The target is the His-Xaa-Ser system protein HsxD from Bacteroidales: MEIKIDRNIYSDSCISKVVYLLSDKCSIERTIESGFDILTIIQKTDDEFDIKGFWDKMNDFKLREIINSETKDIKTILYAKAFGDFDNLDENDFD

The starting antibody Fv, numbered sequentially along each chain: VH: QVQLVQSGAEVKKPGASVKVSCKAFGYDFDNYYMHWVRQAPGQGLEWVGWIVPYIGQTNYAQKFQGRVTMTRDTSISTAYMELSRLRSDDTAVYYCARMHPHKNALDIWGQGTMVTVSS VL: DIQMTQSPSSVSASVGDRVTIACRASESIRSFFNWYQQRPGKAPQLLIYAASNLQSGVPSRFSGSGSGTDFTLTINSLQPEDFATYYCQQARFTPYTFGGGTKLEIK

A model of the two together, with the target as the first chain:
Amino acid sequence: MEIKIDRNIYSDSCISKVVYLLSDKCSIERTIESGFDILTIIQKTDDEFDIKGFWDKMNDFKLREIINSETKDIKTILYAKAFGDFDNLDENDFD
Amino acid sequence: QVQLVQSGAEVKKPGASVKVSCKAFGYDFDNYYMHWVRQAPGQGLEWVGWIVPYIGQTNYAQKFQGRVTMTRDTSISTAYMELSRLRSDDTAVYYCARMHPHKNALDIWGQGTMVTVSS
Amino acid sequence: DIQMTQSPSSVSASVGDRVTIACRASESIRSFFNWYQQRPGKAPQLLIYAASNLQSGVPSRFSGSGSGTDFTLTINSLQPEDFATYYCQQARFTPYTFGGGTKLEIK
């Protein structure tokens, strides 16, 4: 079975995490072609492949990456304010 | 019972478009790829492309890029294939077929839709 | 694209005969390989998947073998209902190309 993933929408990290979660049930061959990651999936079991579950996990990890990026931006702003206002602050006060 | 039922035969002029439908029965339509395969009269089978019904993603053979559009309506378990700028060599029977994800094979086929393109 | 070269293009045989049909891929497709049977005026039907596995409802007189580039379909003790055209297909890389077909004629 072939799954075609747009690398402009889904990061390599996101794809790798979903591939890892499937590794106990599937052997997965990856090929990169023209901005797409092409997964060839060979199931190790007779269980039907859950295509809906696959894309739900892909979108969940994508959402987690968006949240992590926004949290980093906020944390960077908070550090910039703290250092700008208090030249004598010990760095340990942030840990 | 698992089956695929396609729309009826069509006669078109060169330059026109055709849209073939394929209604699925007896299985979870969203969880199986739908493929399209055509067969010109007296000729072999030719793969056109596939659609993933759950997300609407498509993949087309290079020969059909820019002329074929595959869509679906998941609420009525129906896939569609539209072929534009028809030529006489597009005359063929067009099949929809379900891909079995474990077998990597087309295990259920529609009855076919004859599309005739003539001047 | 992967070319699938199927031979022979036609074969005539009698009921009870053993028939072998060959298919060769232009590059390795491992076992991502299928056989289909198409009776006159009908849609194709899956016969064998993953090179050697019989589809449900397919008689045991059919068998498939091979991996990589060279594949065979064997029909033991040919029956009248086996009059059909047989197509091989690779399913490793899109486009999922078919062989040219083998027309089996029963005498």
């Amino acid at each position: 079975m072939e799954i075609k993933i747009d690398r402009n929408i889904y990061s390599d990290s996101c794809i790798s995490k979903v591939v890892y979660l499937l590794s106990d049930k599937c052997s997965i061959e990856r090929t990169i072609e023209s901005g797409f990651d092409i997964l060839t999936i060979i199931q190790k079991t007779d269980d039907e492949f859950d295509i809906k579950g696959f894309w739900d996990k892909m979108n969940d990890f994508k959402l987690r990456e968006i949240i992590n990026s926004e949290t980093k931006d906020i944390k960077t702003i908070l550090y910039a304010k703290a250092f700008g206002d208090f030249d004598n602050l010990d760095e340990n006060d942030f840990d | 019972q698992v089956q695929l039922v396609q729309s009826g035969a069509e006669v078109k002029k060169p330059g026109a478009s055709v849209k073939v439908s394929c209604k699925a029965f007896g299985y979870d339509f969203d969880n199986y790829y739908m493929h399209w395969v055509r067969q010109a009269p007296g000729q072999g089978l030719e793969w056109v492309g596939w659609i993933v019904p759950y997300i609407g993603q498509t993949n087309y053979a290079q020969k059909f890029q820019g002329r074929v559009t595959m869509t679906r309506d998941t609420s009525i378990s129906t896939a569609y294939m539209e072929l534009s700028r028809l030529r006489s060599d597009d005359t063929a029977v067009y099949y929809c077929a379900r891909m079995h994800p474990h077998k990597n094979a087309l295990d259920i086929w529609g009855q076919g839709t004859m599309v005739t393109v003539s001047s | 694209d992967i070319q699938m070269t199927q031979s022979p293009s036609s074969v005539s045989a009698s009921v009870g005969d053993r028939v072998t049909i060959a298919c060769r891929a232009s590059e390795s497709i491992r076992s991502f390989f299928n056989w289909y049977q198409q009776r006159p005026g009908k849609a194709p039907q899956l016969l064998i998947y993953a090179a050697s596995n019989l589809q449900s409802g397919v008689p045991s007189r059919f068998s498939g073998s091979g991996s990589g580039t060279d594949f065979t379909l064997t029909i033991n003790s040919l029956q009248p209902e086996d009059f059909a055209t047989y197509y091989c297909q690779q399913a490793r890389f899109t486009p999922y190309t078919f062989g040219g077909g083998t027309k089996l004629e029963i005498k």

All structures and binding effects here are computed, not measured, and may be mistaken.

## VL Thr94

Does lysine in place of VL Thr94, which only grazes target Glu2, help the antibody bind?

No, predicted binding is far worse, and the starting design remains the incumbent, the best so far. No reliable binding pose emerges. Lysine's charge complements glutamate, so its length may be the problem.

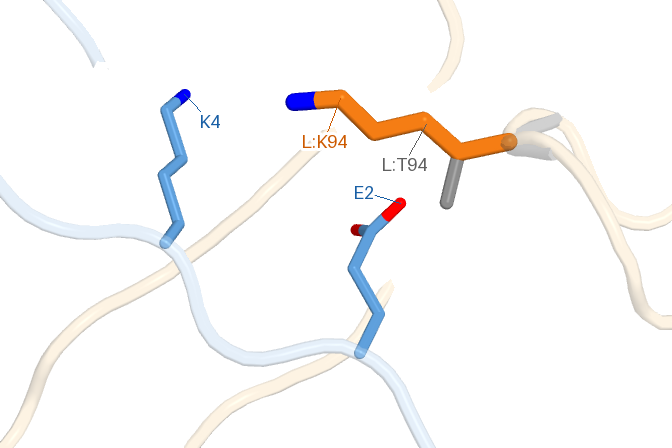
Lysine (orange) in place of VL Thr94 (gray), overlaid on the earlier pose beside target Glu2 and Lys4 (blue). Here and below, any dashes link polar atoms that lie close in one sampled model; the text follows the consensus of the predictions, so the two can differ.

## VH Tyr33 and Thr58

VH Tyr33 hydrogen-bonds to target Glu2's backbone and rests against Ile51, while VH Thr58 brushes target Lys4. How does a design fare with methionine in place of Tyr33 and tryptophan in place of Thr58?

It is expected to fall far short of the incumbent. The complex is too uncertain to interpret, and neither change can be blamed alone.

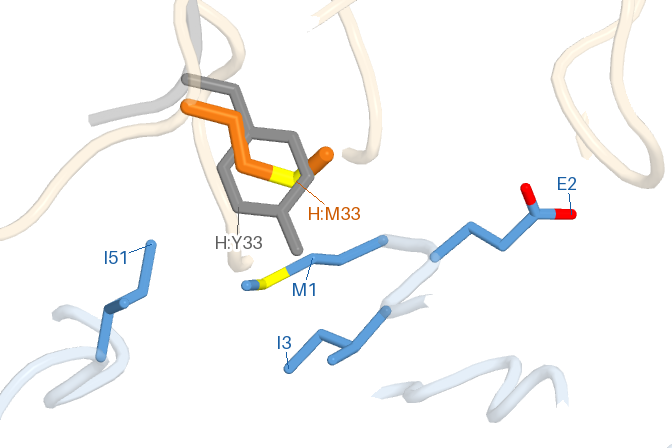
Methionine in place of VH Tyr33, near target Glu2 and Ile51.

## VH Tyr33

Does lysine in place of VH Tyr33, the partner of target Glu2 and Ile51, reduce binding?

Yes, predicted binding drops sharply. The model gives no dependable pose, but a flexible, charged chain is plausibly a poor substitute for a ring that both packs and hydrogen-bonds.

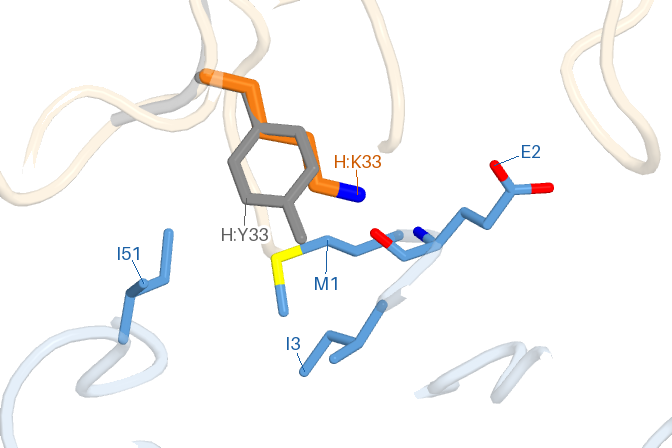
Lysine in place of VH Tyr33, overlaid on the earlier pose near target Glu2 and Ile51.

## VL Thr94

Does serine in place of VL Thr94, in faint contact with target Glu2, make the antibody stickier?

Yes, it is predicted to be stickier, and this design becomes the incumbent. Serine hydrogen-bonds to Glu2, as VL Tyr96 now does, and VH Asn59 gains a hydrogen bond to target Lys4. Shedding threonine's methyl group may let the hydroxyl turn toward the carboxylate.

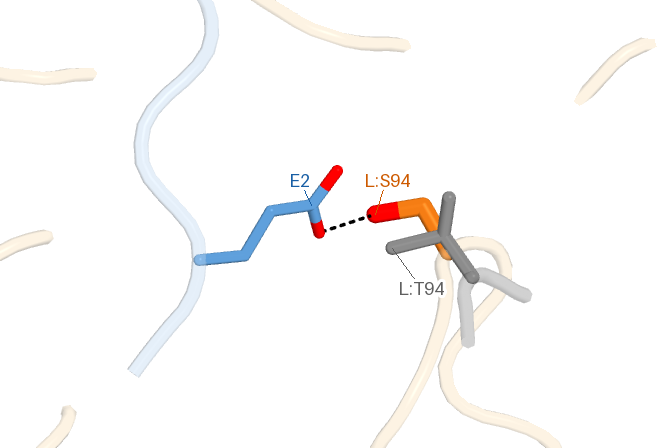
Serine in place of VL Thr94, beside target Glu2.

## VH Asp28

VH Asp28 forms a salt bridge with target Lys52. Does glycine in place of Asp28 improve binding?

No, modelled binding worsens, so aspartate stays. Glycine makes no lasting contact, and VH Asn31 loses its hydrogen bond to target Ile51's backbone, although VH Pro101 gains packing against target Phe49. The missing charge pair probably accounts for much of the cost.

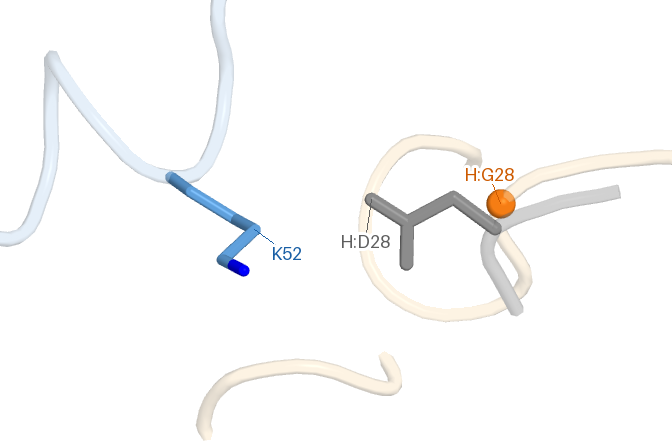
Glycine in place of VH Asp28, near target Lys52.

## VH Asn31 and Gln57

VH Asn31 hydrogen-bonds to the target backbone at Ile51 and Lys52, and VH Gln57 does so at Lys4, each also lying against its lysine. How do leucine in place of Asn31 and aspartate in place of Gln57 compare with the incumbent?

Together they are predicted to do far worse. No trustworthy pose is found. Lost backbone bonds could explain this, but the two effects cannot be separated.

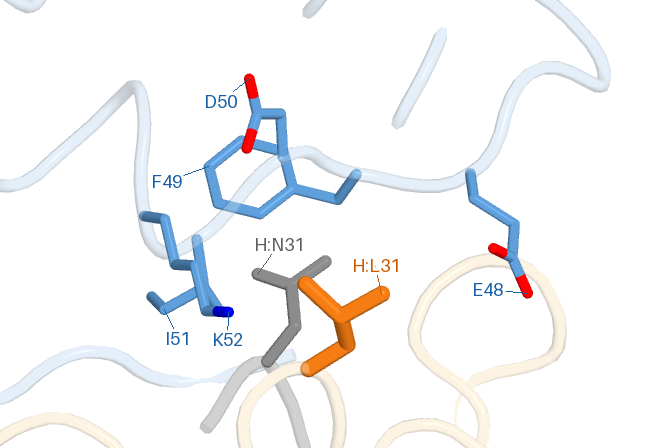
Leucine in place of VH Asn31, near target Ile51 and Lys52.

## VH Gln57

Does tyrosine in place of VH Gln57, which lies along target Lys4 and bonds to its backbone, weaken binding?

Yes, predicted binding is much weaker, and no clear pose emerges. A rigid ring may be unable to reach the backbone as glutamine's slender amide does.

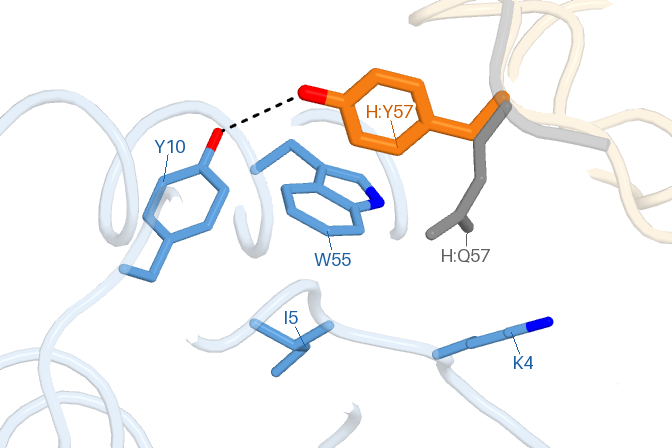
Tyrosine in place of VH Gln57, near target Lys4 and Trp55.

## VH Asp30 and Asn31

VH Asp30 and Asn31 both lean on target Lys52, and Asn31 bonds to the backbone there and at Ile51. Is the antibody stickier with tyrosine in place of Asp30 and aspartate in place of Asn31?

No, it is expected to be far less sticky, and its placement is uncertain. Aspartate lacks asparagine's side-chain hydrogen-bond donor, though tyrosine's bulk could equally be responsible.

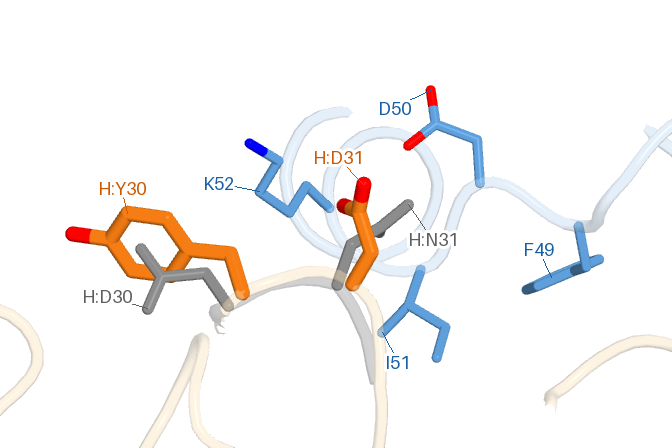
Tyrosine in place of VH Asp30 and aspartate in place of VH Asn31, overlaid on the earlier pose near target Ile51 and Lys52.

## VL Phe93

VL Phe93 just reaches target Thr40. Does isoleucine in place of Phe93 give a better hold?

Yes, computed binding improves, and isoleucine joins VL Ser94 in the incumbent. It nestles against target Ile38, where a branched aliphatic chain may fit better than a ring. Ser94 adds a hydrogen bond from its own backbone to target Glu2, and VH Tyr32 and Pro101 gain packing against target Glu48 and Phe49, respectively.

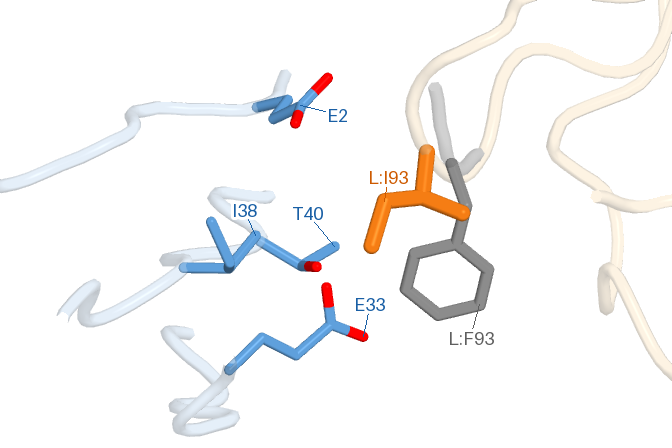
Isoleucine in place of VL Phe93, near target Ile38 and Thr40.

## VH Tyr33

VH Tyr33 now sits against target Met1 and Ile51 while bonding to Glu2's backbone. How does lysine in place of Tyr33 fare in this setting?

It is expected to trail the incumbent by a wide margin, again without a credible pose. The VL changes apparently cannot make up for losing this tyrosine.

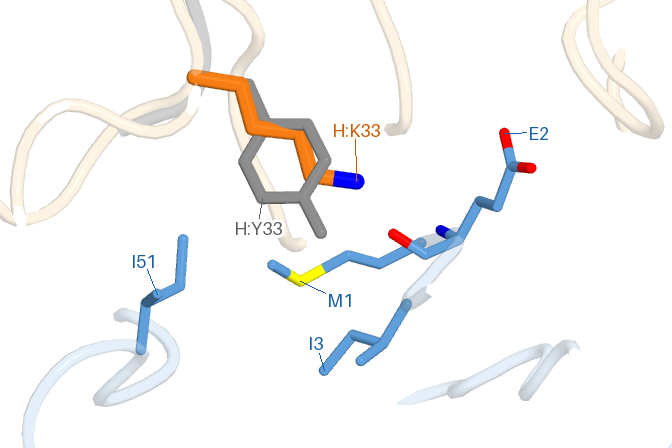
Lysine in place of VH Tyr33, overlaid on the earlier pose near target Met1, Glu2 and Ile51.

## VH Tyr33

Does tryptophan in place of VH Tyr33, amid target Met1, Glu2 and Ile51, reduce binding?

Yes, predicted binding falls steeply, and the pose is unresolved. Aromatic character alone seems insufficient: the site may need tyrosine's size, its hydroxyl or both.

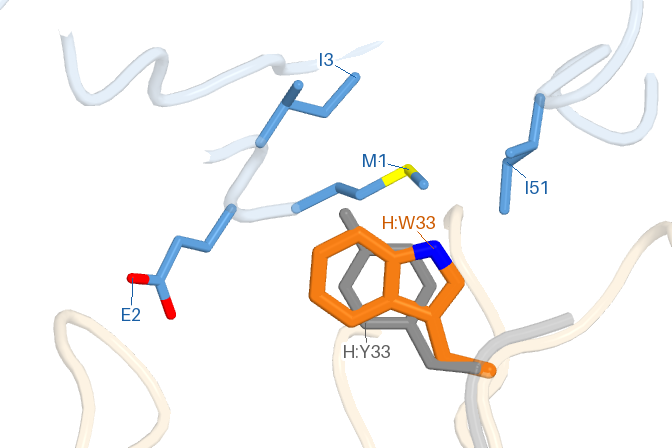
Tryptophan in place of VH Tyr33, overlaid on the earlier pose near target Met1, Glu2 and Ile51.

## VH Tyr32

VH Tyr32 presses against target Glu48 and hydrogen-bonds to it. Does phenylalanine in place of Tyr32 make the antibody stickier?

No, it is modelled as about equally sticky, and the incumbent keeps tyrosine. Phenylalanine retains the packing without the hydrogen bond, suggesting that the hydroxyl adds little.

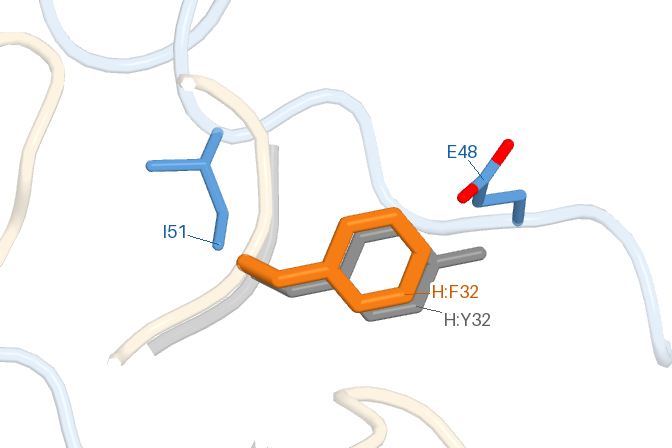
Phenylalanine in place of VH Tyr32, near target Glu48 and Ile51.

## VH Tyr33 and VL Ser94

VH Tyr33 and VL Ser94 both hydrogen-bond to target Glu2, and the tyrosine also touches Met1 and Ile51. Does binding improve with valine in place of Tyr33 and tyrosine in place of Ser94?

No, it is predicted to be far worse, with no convincing pose. Valine may leave a gap and tyrosine may crowd Glu2, but neither is tested alone.

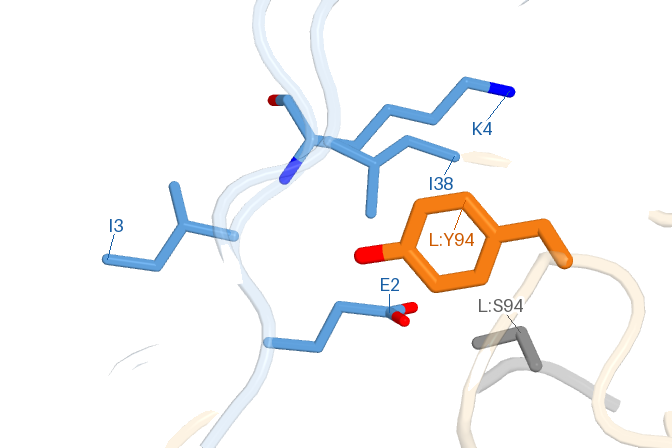
Tyrosine in place of VL Ser94, near target Glu2, Lys4 and Ile38.

## VH Tyr54 and Asn104

VH Tyr54 lies across target Lys52, Trp55 and Asp56, hydrogen-bonding to the last. VH Asn104 touches target Met1 and bonds to its backbone. How do leucine in place of Tyr54 and tyrosine in place of Asn104 measure up?

The pair is predicted to underperform the incumbent greatly. The model cannot place the antibody with confidence, and either change could cost a hydrogen bond.

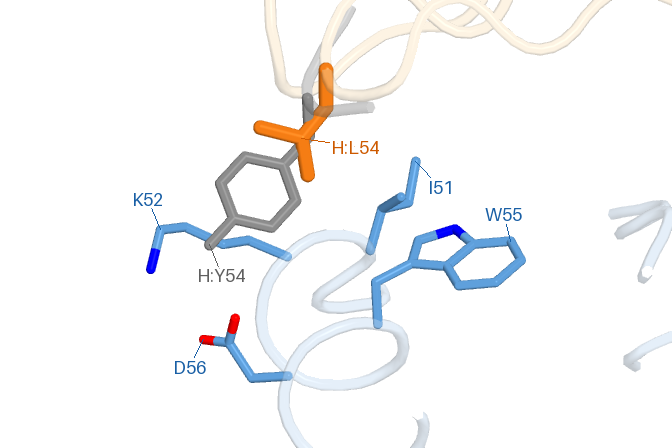
Leucine in place of VH Tyr54, near target Lys52, Trp55 and Asp56.

## VH Ile55 and Asn59

VH Ile55 rests on target Trp55, and VH Asn59 hydrogen-bonds to target Lys4. Do leucine in place of Ile55 and aspartate in place of Asn59 reduce binding?

Yes, the computed loss is large. Leucine still meets Trp55, and aspartate forms a salt bridge with Lys4 but sits close to the target's negative Glu2. VH Tyr54 also loses its packing against target Asp56. Repulsion may outweigh the new bridge, though leucine could contribute.

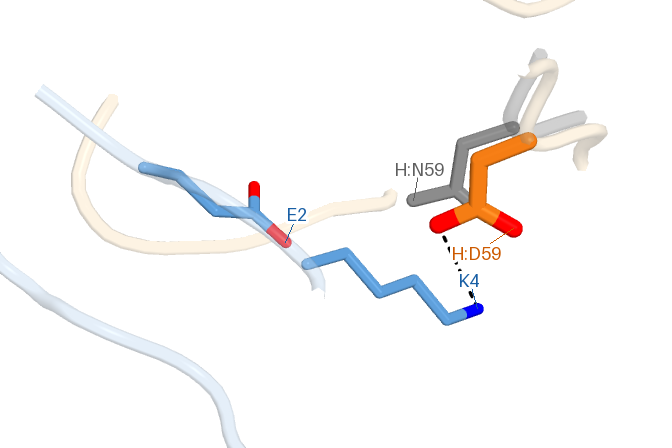
Aspartate in place of VH Asn59, near target Glu2 and Lys4.

## VH Met99 and His102

VH Met99 has no consistent target contact, while VH His102 touches and hydrogen-bonds to target Asp46. Do phenylalanine in place of Met99 and asparagine in place of His102 make the antibody stickier?

Yes, it is predicted to be stickier, and both changes enter the incumbent. Phenylalanine settles against target Met1. Asparagine trades Asp46 for hydrogen bonds to the target backbone at Asp47 and Phe49, plus packing against Glu48. VH His100 now also touches and hydrogen-bonds to Glu48. The gain could come from added hydrophobic contact, a better-seated CDR-H3 loop or both.

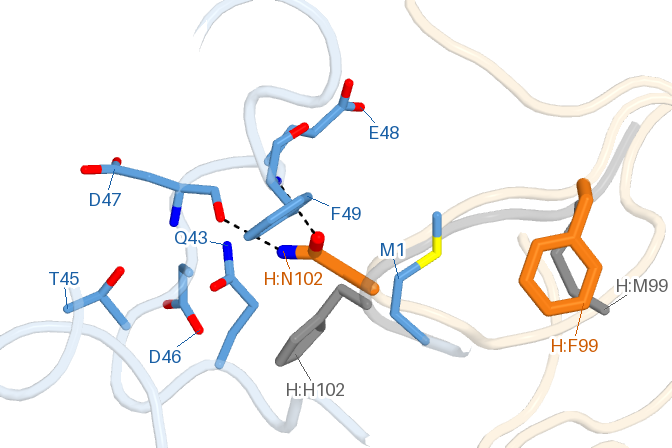
Phenylalanine in place of VH Met99 and asparagine in place of VH His102, near target Met1 and Asp46 through Phe49.

## VL Ser94

VL Ser94 hydrogen-bonds to target Glu2 through its own side chain and backbone. Does aspartate in place of Ser94 strengthen binding?

No, predicted binding is worse, so serine stays. Both bonds disappear, and the neighbouring carboxylates probably repel each other.

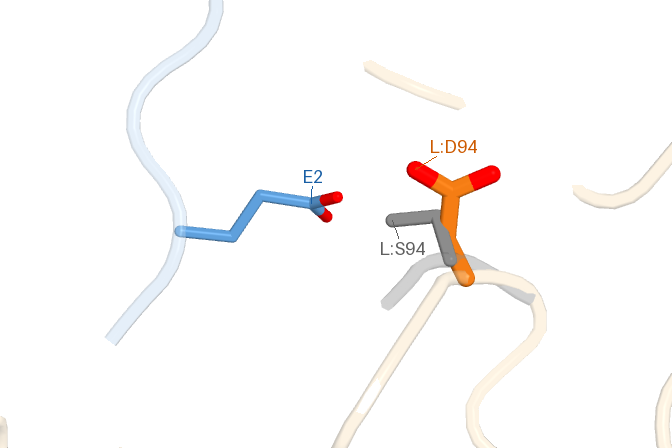
Aspartate in place of VL Ser94, beside target Glu2.

## VH Tyr54

How does glutamate in place of VH Tyr54, which spans target Lys52, Trp55 and Asp56, compare with the incumbent?

It is predicted to bind less well and is not kept. Glutamate still touches Lys52 but gives up the other packing and the hydrogen bond to Asp56, whose nearby negative charge likely repels it.

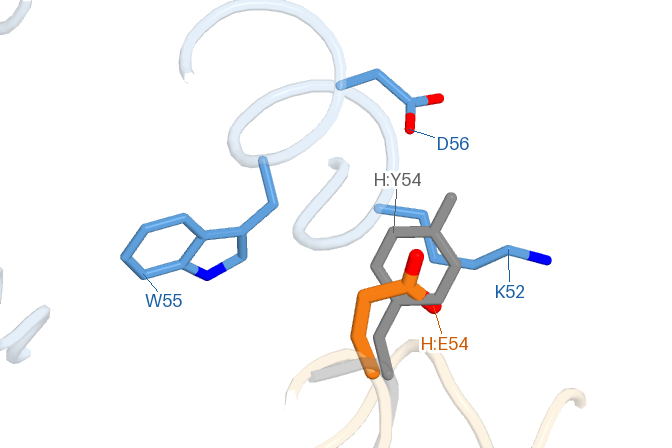
Glutamate in place of VH Tyr54, near target Lys52, Trp55 and Asp56.

## What the target wants

Which design comes out best?

It carries VH Phe99 and Asn102 with VL Ile93 and Ser94, and is predicted to bind far better than the start, with a confidently modelled interface: VH: QVQLVQSGAEVKKPGASVKVSCKAFGYDFDNYYMHWVRQAPGQGLEWVGWIVPYIGQTNYAQKFQGRVTMTRDTSISTAYMELSRLRSDDTAVYYCARFHPNKNALDIWGQGTMVTVSS VL: DIQMTQSPSSVSASVGDRVTIACRASESIRSFFNWYQQRPGKAPQLLIYAASNLQSGVPSRFSGSGSGTDFTLTINSLQPEDFATYYCQQARISPYTFGGGTKLEIK

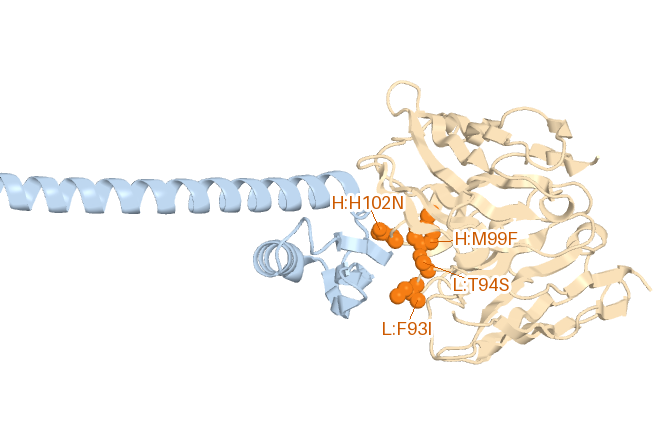
The final complex, with the target pale blue, the antibody pale orange and side chains that differ from the start as orange spheres.

What do the predictions favor?

Around target Met1 and Glu2, they favor tyrosine at VH 33 and a small, neutral hydrogen-bonding serine at VL 94, with VL Ile93 against nearby target Ile38. Along the target helix, they favor VH Asp28 paired with Lys52 and VH Tyr54 reaching Trp55 and Asp56.

Amides that bond to the target backbone recur at VH 31, 57, 102 and 104, though only Gln57 is tested alone. VH Phe99 and Asn102 are favored as a pair, while either tyrosine or phenylalanine serves at VH 32.

The predictions argue against replacing VH Tyr33, adding bulk at VL 94 or VH 57, and placing acidic side chains beside target Glu2 or Asp56.